Designing a minibinder against an acylphosphatase

The target is an acylphosphatase from Leptospirillum ferrooxidans: MMSETPSGRPHFPTTAVTESIIVSGHVHGVGYRAFVLSHALRLGLWGKVRNQEDKTVLVVVSGLPDAIDQLVLELQKGPFGSRVDCVLRTSLGVAGEQSGPFVIDRDL

The starting design is a helical minibinder of 93 residues: SAAKRRAREGFGYALGDELVDLLADAAEAGLSPAETKREIRRLLRDFLRKNRDEMRRNGISRNEFLRFILEHKDRFGFDTSALLAVVREFLAQ

Folding the sequences together gives this model.
């Protein structure tokens, strides 16, 4: 990994990473997916968000580590009408090539 | 106020979630653009009706919300042309 703290160091490439994030609480039926999409787009992140059968929300997100950290701060707040009980992050390592913008993944 | 803005944004997110599901279902069913627009009209009408009392409690009028949608169309991440056309129809009423 080539990433270092940003302050005062010479420029090095920052590598995009992927995280799997599970959000639990009252997060279905409150606009959580659109909330995640809006912030992910603003932060230049790619990936997907979906509702899970167990009433959690799954976010699979790729991008710069600092941007993902900022997304997580928003995930912990949630939109009006939600209650966020837990935001569980799992690192999936170096991200692959970006294949498109962040999307809401359909439920079946 | 900050509370009002948060509530207004929250209603926007709730509408966005419903639209994503509607648009995906419409595409899967092979609806024409005109049929999809009719479904968006129905969805928006029902959304405004079911959220009317909570919007009022938060100081958010119907037209304020509709103008907010026009101003923040980039938050949806999908083609909003049909939605915005419908929103303009509602504002013209």
């Amino acid at each position: 990994m080539m990433s270092e703290t940003p302050s005062g160091r010479p420029h090095f490439p920052t590598t995009a990473v992927t995280e799997s994030i599970i959000v639990s609480g009252h997060v279905h039926g409150v606009g959580y997916r659109a909330f995640v999409l809006s912030h992910a787009l603003r932060l230049g992140l790619w990936g997907k968000v979906r509702n899970q059968e167990d009433k959690t929300v799954l976010v699979v997100v790729s991008g710069l580590p600092d941007a993902i950290d900022q997304l997580v701060l928003e995930l912990q707040k949630g939109p009006f009408g939600s209650r966020v009980d837990c935001v569980l992050r799992t690192s999936l390592g170096v991200a692959g090539e970006q294949s498109g913008p962040f999307v809401i993944d359909r439920d079946l | 106020s900050a509370a009002k803005r948060r509530a207004r944004e929250g209603f926007g997110y709730a509408l966005g979630d419903e639209l994503v599901d509607l648009l995906a279902d419409a595409a899967e069913a092979g609806l024409s653009p005109a049929e999809t627009k009719r479904e968006i009209r129905r969805l928006l009408r029902d959304f405004l009706r079911k959220n009317r009392d909570e919007m009022r409690r938060n100081g958010i009028s119907r037209n304020e919300f509709l103008r907010f949608i026009l101003e923040h169309k980039d938050r949806f991440g999908f083609d909003t042309s049909a939605l915005l056309a419908v929103v303009r129809e509602f504002l013209a009423q």

The site centres on a target helix running from Y32 to H39, preceded by loop residues V30 and G31. Other loops contribute G78, P79 and F80, as well as I104 and R106. The binder meets this surface mainly with its first helix.

Every structure and outcome here is a computed view of the interface, with no laboratory measurement behind it. Each candidate carries swaps in the binder and is compared with the parent, the best design so far.

With A7->G + F76->D, the binder is predicted to hold the target far less firmly. In the parent, A7 rests against target F80 and F76 grazes target L37, but the candidate has no reliable placement. Glycine may loosen the helix, and aspartate is a poor neighbour for leucine, so either swap could be responsible.

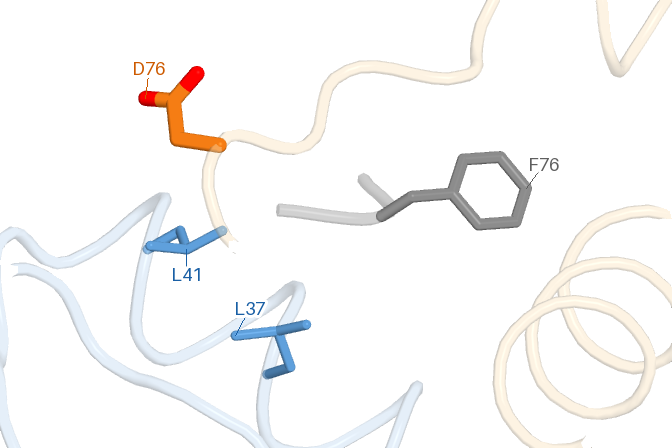
F76->D near target L37 and L41, overlaid on the parent's pose, with the old side chain gray, the new one orange and target residues blue. These views use one predicted model apiece and draw its polar contacts as dashes; a bond that most other predictions lack is treated as absent in the text.

With Y13->L + D21->Q, the binder is expected to bind much less avidly. Y13 lies across target G31, A34, F35, S38 and P79, while D21 forms a salt bridge with target R33. Leucine offers less surface than the ring and glutamine has no charge, which may be why no clear binding mode emerges.

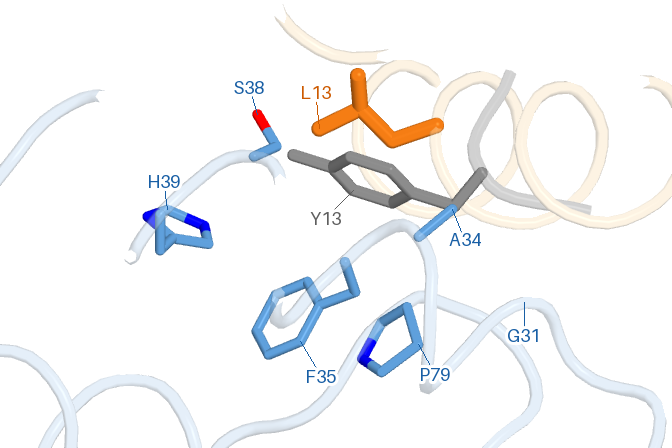
Y13->L, overlaid on the parent's pose, among target G31, A34, F35, S38 and P79.

The predicted binding outcome for N51->H + N63->D is a gain. These positions, in the binder's second and third helices, make no lasting contact with the target before or after, so the contacts do not explain the improvement. This candidate becomes the parent.

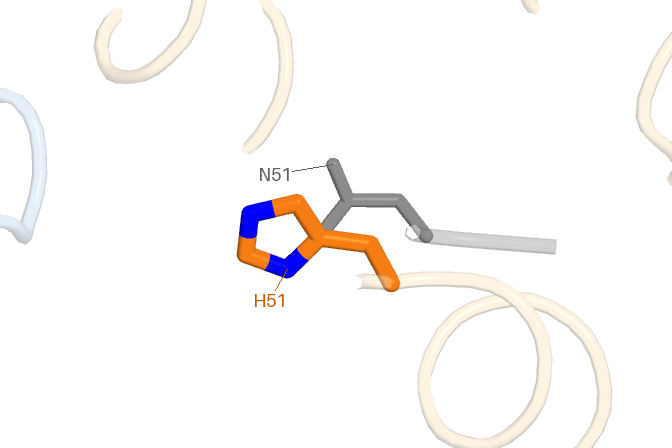
Binder swap N51->H, with no target residue close enough to be drawn.

For Y13->E + A24->L, the prediction is a large loss of affinity. The binder no longer finds a definite position. Glutamate puts a charge where the ring covered a mostly nonpolar patch, which is probably costly, and leucine may crowd the spot where A24 meets target R106.

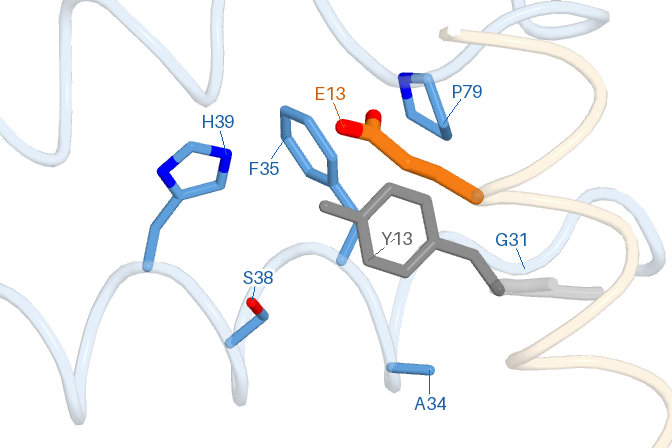
Y13->E, overlaid on the parent's pose, beside target A34, F35, S38 and P79.

With A14->M + V20->S, the modelled binder holds the target more firmly. A14 only brushes target V30 and G31, whereas the longer, flexible methionine settles against V30. Serine keeps the contact that valine made with target I104. The added nonpolar packing is a plausible cause, though the swaps are not tested separately.

Both are carried forward. In this new parent, binder F11 also touches target F80, binder D25 pairs with target R106, and the backbone of binder R75 hydrogen-bonds to target S38.

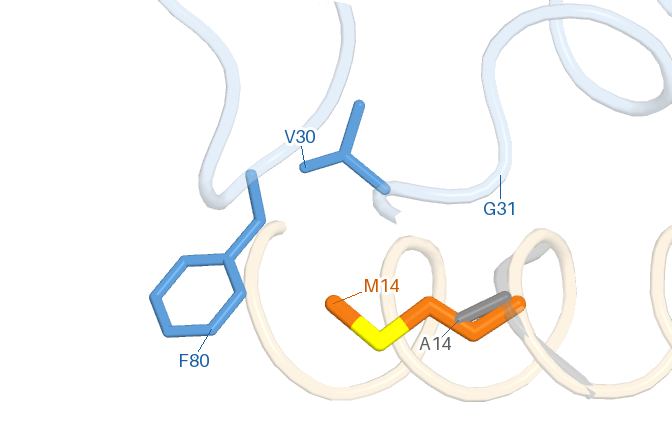
A14->M with target V30, G31 and F80.

With R6->K + E54->F, the prediction is that the binder may well bind less avidly. R6 hydrogen-bonds to the backbone of target G78 and leans on target F80. Lysine, lacking arginine's broad, flat tip, loses the bond and hardly reaches the ring. F54 touches that ring as glutamate did, but binder F11 no longer does.

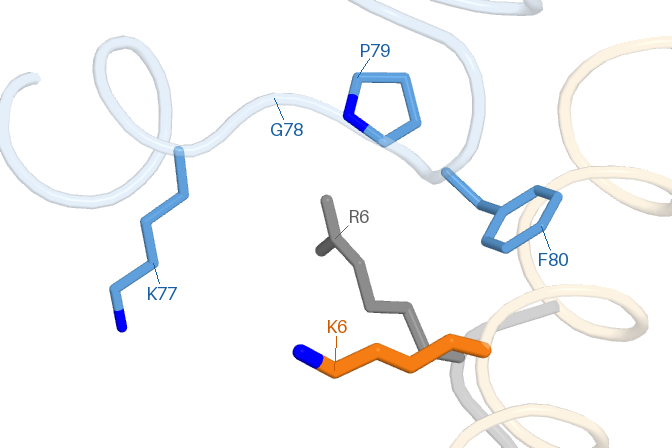
R6->K beside target K77, G78, P79 and F80.

Against the parent, D17->E + E54->D comes out as a large loss in computed binding. D17 hydrogen-bonds to the target backbone at G31, Y32, R33 and A34 and forms a salt bridge with R33. The start of a helix exposes backbone NH groups, a natural seat for a carboxylate, and glutamate may be too long to fit it. The other swap shortens a side chain touching target F80, and the candidate has no dependable pose.

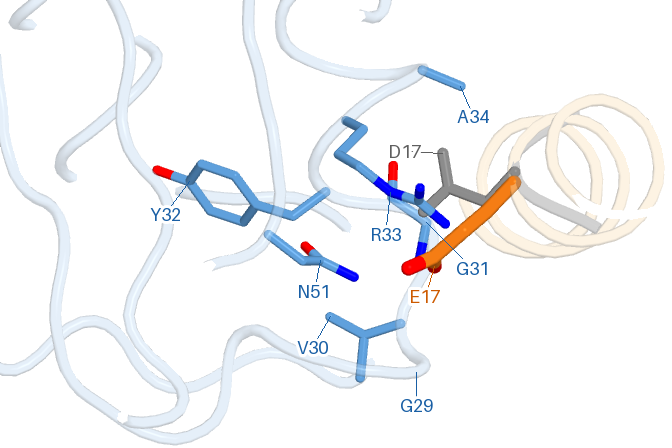
D17->E, overlaid on the parent's pose, with target G31, Y32, R33 and A34.

D21->W + D25->E brings a steep drop in predicted affinity. Tryptophan touches target D107 but gives up the salt bridge to target R33. E25, although still acidic, does not keep the bridge to target R106, and binder D17 loses its bond to target G31. Both the charge and the reach of these side chains seem to matter.

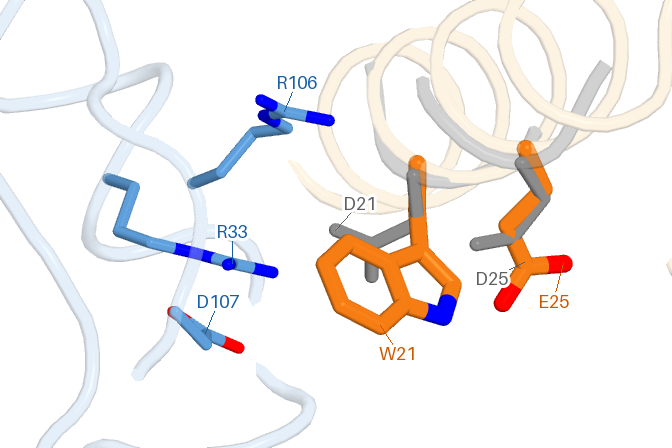
D21->W + D25->E with target R33, R106 and D107.

With D25->S + E28->S, the binder's predicted grip is far weaker. In the parent, D25 pairs with target R106 and E28 just reaches it. The serines remove both negative charges near this arginine, a likely reason that the binder cannot be placed with any certainty.

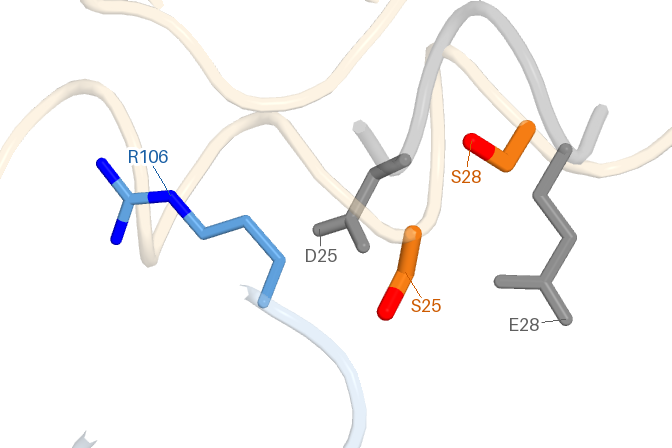
D25->S + E28->S near target R106.

With D17->N + E54->D, the binder is expected to bind far less avidly. No settled complex emerges. Asparagine is about the size of aspartate but cannot form the salt bridge to target R33 and accepts backbone hydrogen bonds less strongly. This suggests that size alone is insufficient at position 17, although E54->D, beside target F80, again clouds the comparison.

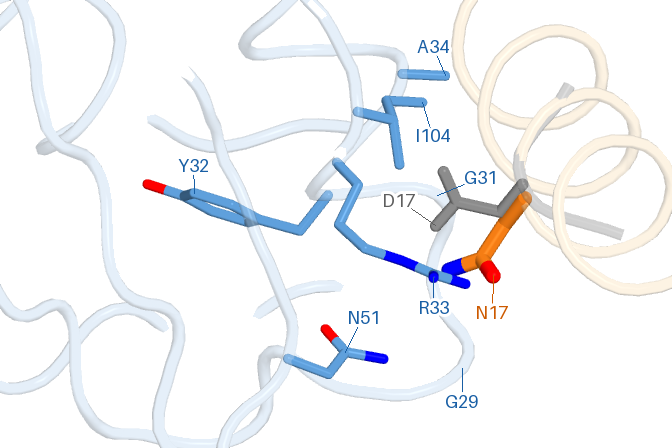
D17->N, overlaid on the parent's pose, facing target G31, Y32, R33 and A34.

The computed binding outcome for M14->A + D53->A is a loss. Alanine gives up the packing against target V30 and only skims target G31, while binder F11 and E54 both leave target F80. Position 53 has no stable contact in either form. The result supports a role for methionine without isolating it.

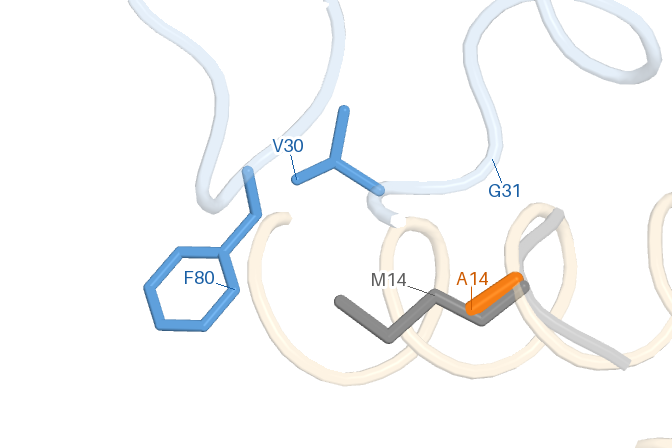
M14->A with target V30, G31 and F80.

For Y13->I + E54->K, predicted affinity falls sharply. The binder's position becomes uncertain. Isoleucine is nonpolar, but its branched shape probably cannot cover the patch around target F35 and P79 as a flat ring does. Lysine also reverses the charge of a side chain lying against target F80.

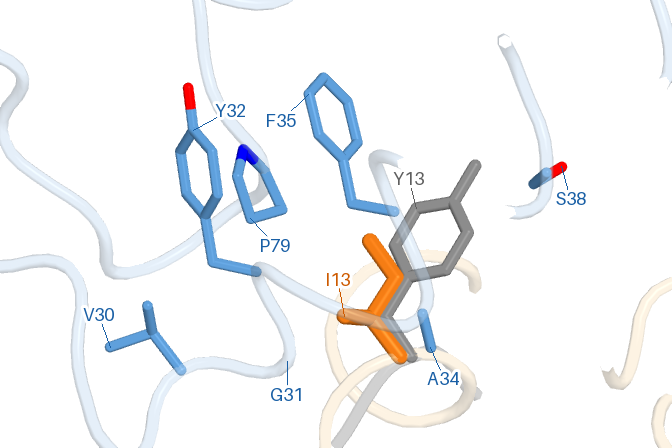
Y13->I, overlaid on the parent's pose, among target G31, A34, F35, S38 and P79.

With G10->E + D17->P, the binder is modelled as holding the target much less firmly. It finds no convincing way to dock. Proline removes the carboxylate that caps the target helix and tends to kink the helix it occupies. Glutamate adds bulk and charge where G10 lightly touches target F80.

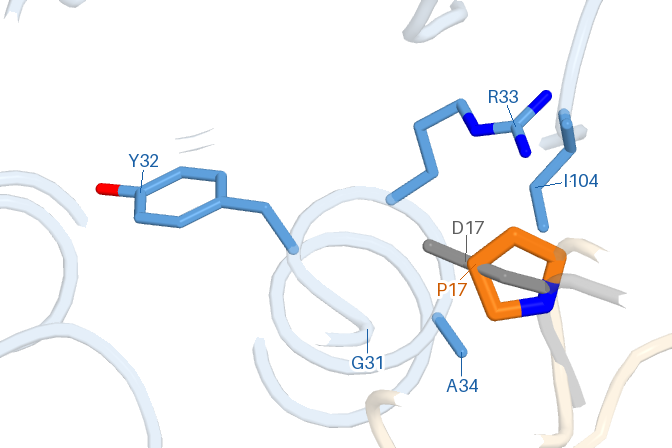
D17->P, overlaid on the parent's pose, with target G31, Y32, R33 and A34.

With S20->L + R75->M, the prediction points to much less avid binding. Leucine still meets target I104, while methionine trades the backbone bond to target S38 for contact with target A34. Elsewhere, binder F11 leaves target F80, binder Y13 leaves target P79, and binder D17 loses its bond to target G31. Such scattered losses suggest that the whole binder shifts, perhaps to make room for leucine.

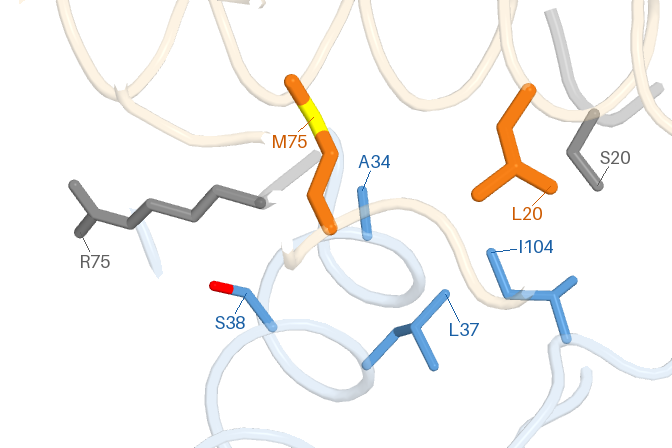
S20->L + R75->M with target A34, L37, S38 and I104.

Compared with the parent, R75->E + G77->N is a wash for predicted binding. Position 75 loses its bond to target S38, while N77, in a binder loop, makes fuller contact with target L37 than glycine did. These changes may cancel, or both may be minor. The parent is kept.

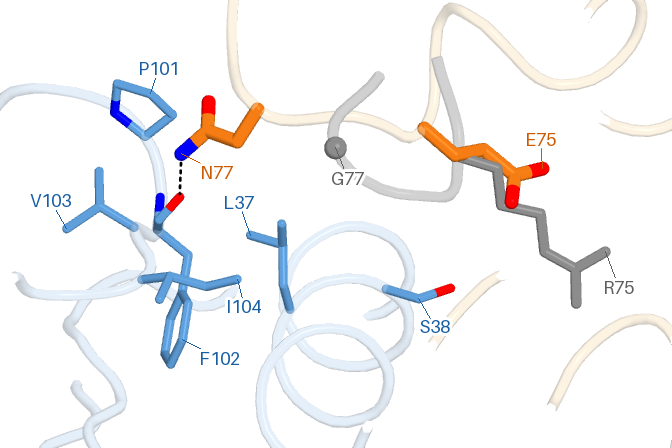
R75->E + G77->N near target L37 and S38, with the parent overlaid on the new pose.

For D17->L + A24->V, the computed result is a large loss of affinity. No trustworthy pose remains. A leucine side chain can neither accept hydrogen bonds from the target backbone nor pair with target R33. Valine beside target R106 may contribute, but every candidate that replaces D17 fares this badly, whatever its other swap.

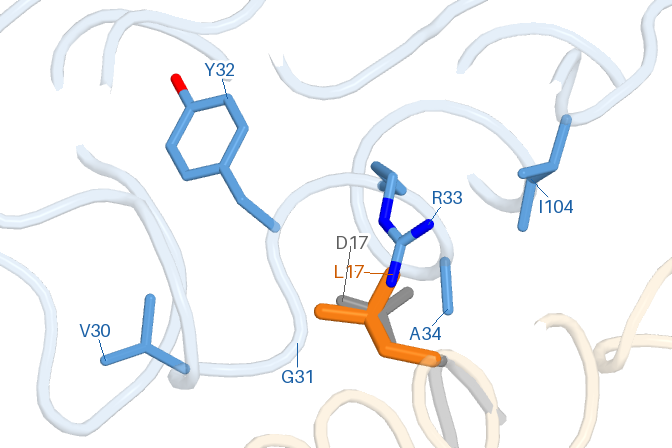
D17->L, overlaid on the parent's pose, beside target G31, Y32, R33 and A34.

With Y13->F + E54->S, the binder is predicted to hold the target about as firmly. Phenylalanine keeps the contacts with target G31, A34, F35 and S38, losing only P79. Serine scarcely reaches target F80, which binder M14 now touches. The ring at position 13 therefore appears to matter more than its hydroxyl. The parent stays.

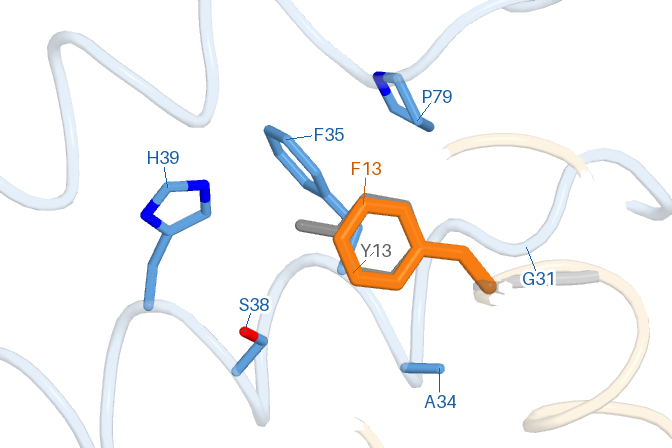
Y13->F among target G31, A34, F35, S38 and P79.

With E54->F + G77->P, the binder is expected to bind less avidly. F54 stays against target F80, binder N58 joins it there, and proline rests on target L37. However, binder F11 loses F80 and binder R75 loses its bond to target S38. The new contacts apparently do not make up for those displaced.

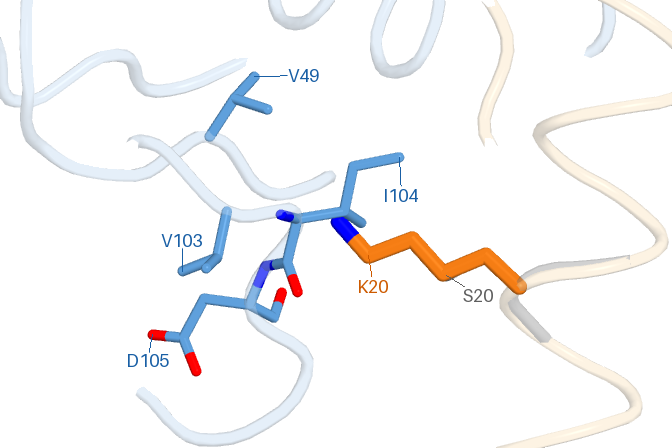
E54->F beside target F80.

The best design overall carries N51->H + N63->D + A14->M + V20->S and is predicted to bind far better than the start, with a well-defined interface.

Its sequence is: SAAKRRAREGFGYMLGDELSDLLADAAEAGLSPAETKREIRRLLRDFLRKHRDEMRRNGISRDEFLRFILEHKDRFGFDTSALLAVVREFLAQ

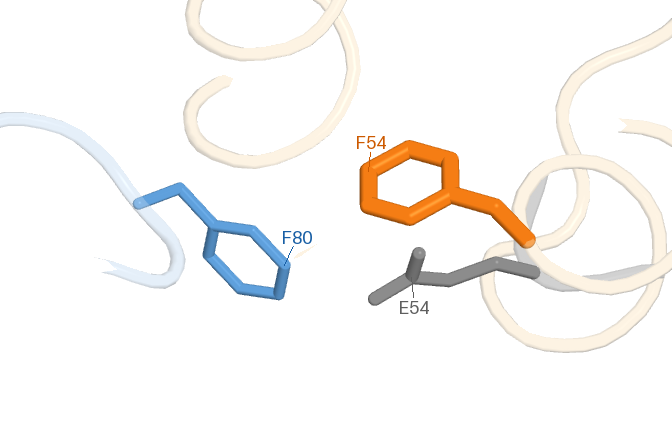

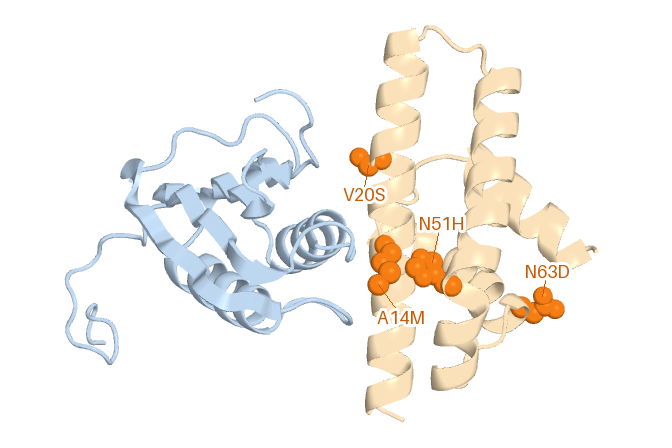

The final complex, with the target pale blue, the binder pale orange and side chains that differ from the start as orange spheres.

The predictions favor a binder whose first helix carries the interface. They call for aspartate at position 17, where it caps the target helix and pairs with target R33, and an aromatic ring at position 13, either tyrosine or phenylalanine. Aspartates at 21 and 25 suit target R33 and R106. Methionine at 14 supplies packing against target V30, and a small residue such as serine at 20 fits beside target I104. Binder R6, A7 and F11 are worth keeping around target F80, as is the pair H51 and D63, whose benefit is unexplained.

The predictions argue against replacing D17, even with a close relative, removing the ring at 13, or stripping the acids that face the target's arginines. Candidates with glycine at 7, phenylalanine at 54 or larger side chains at 20 and 24 also fare poorly, though every swap comes with a partner, so the preference at any single position remains an inference.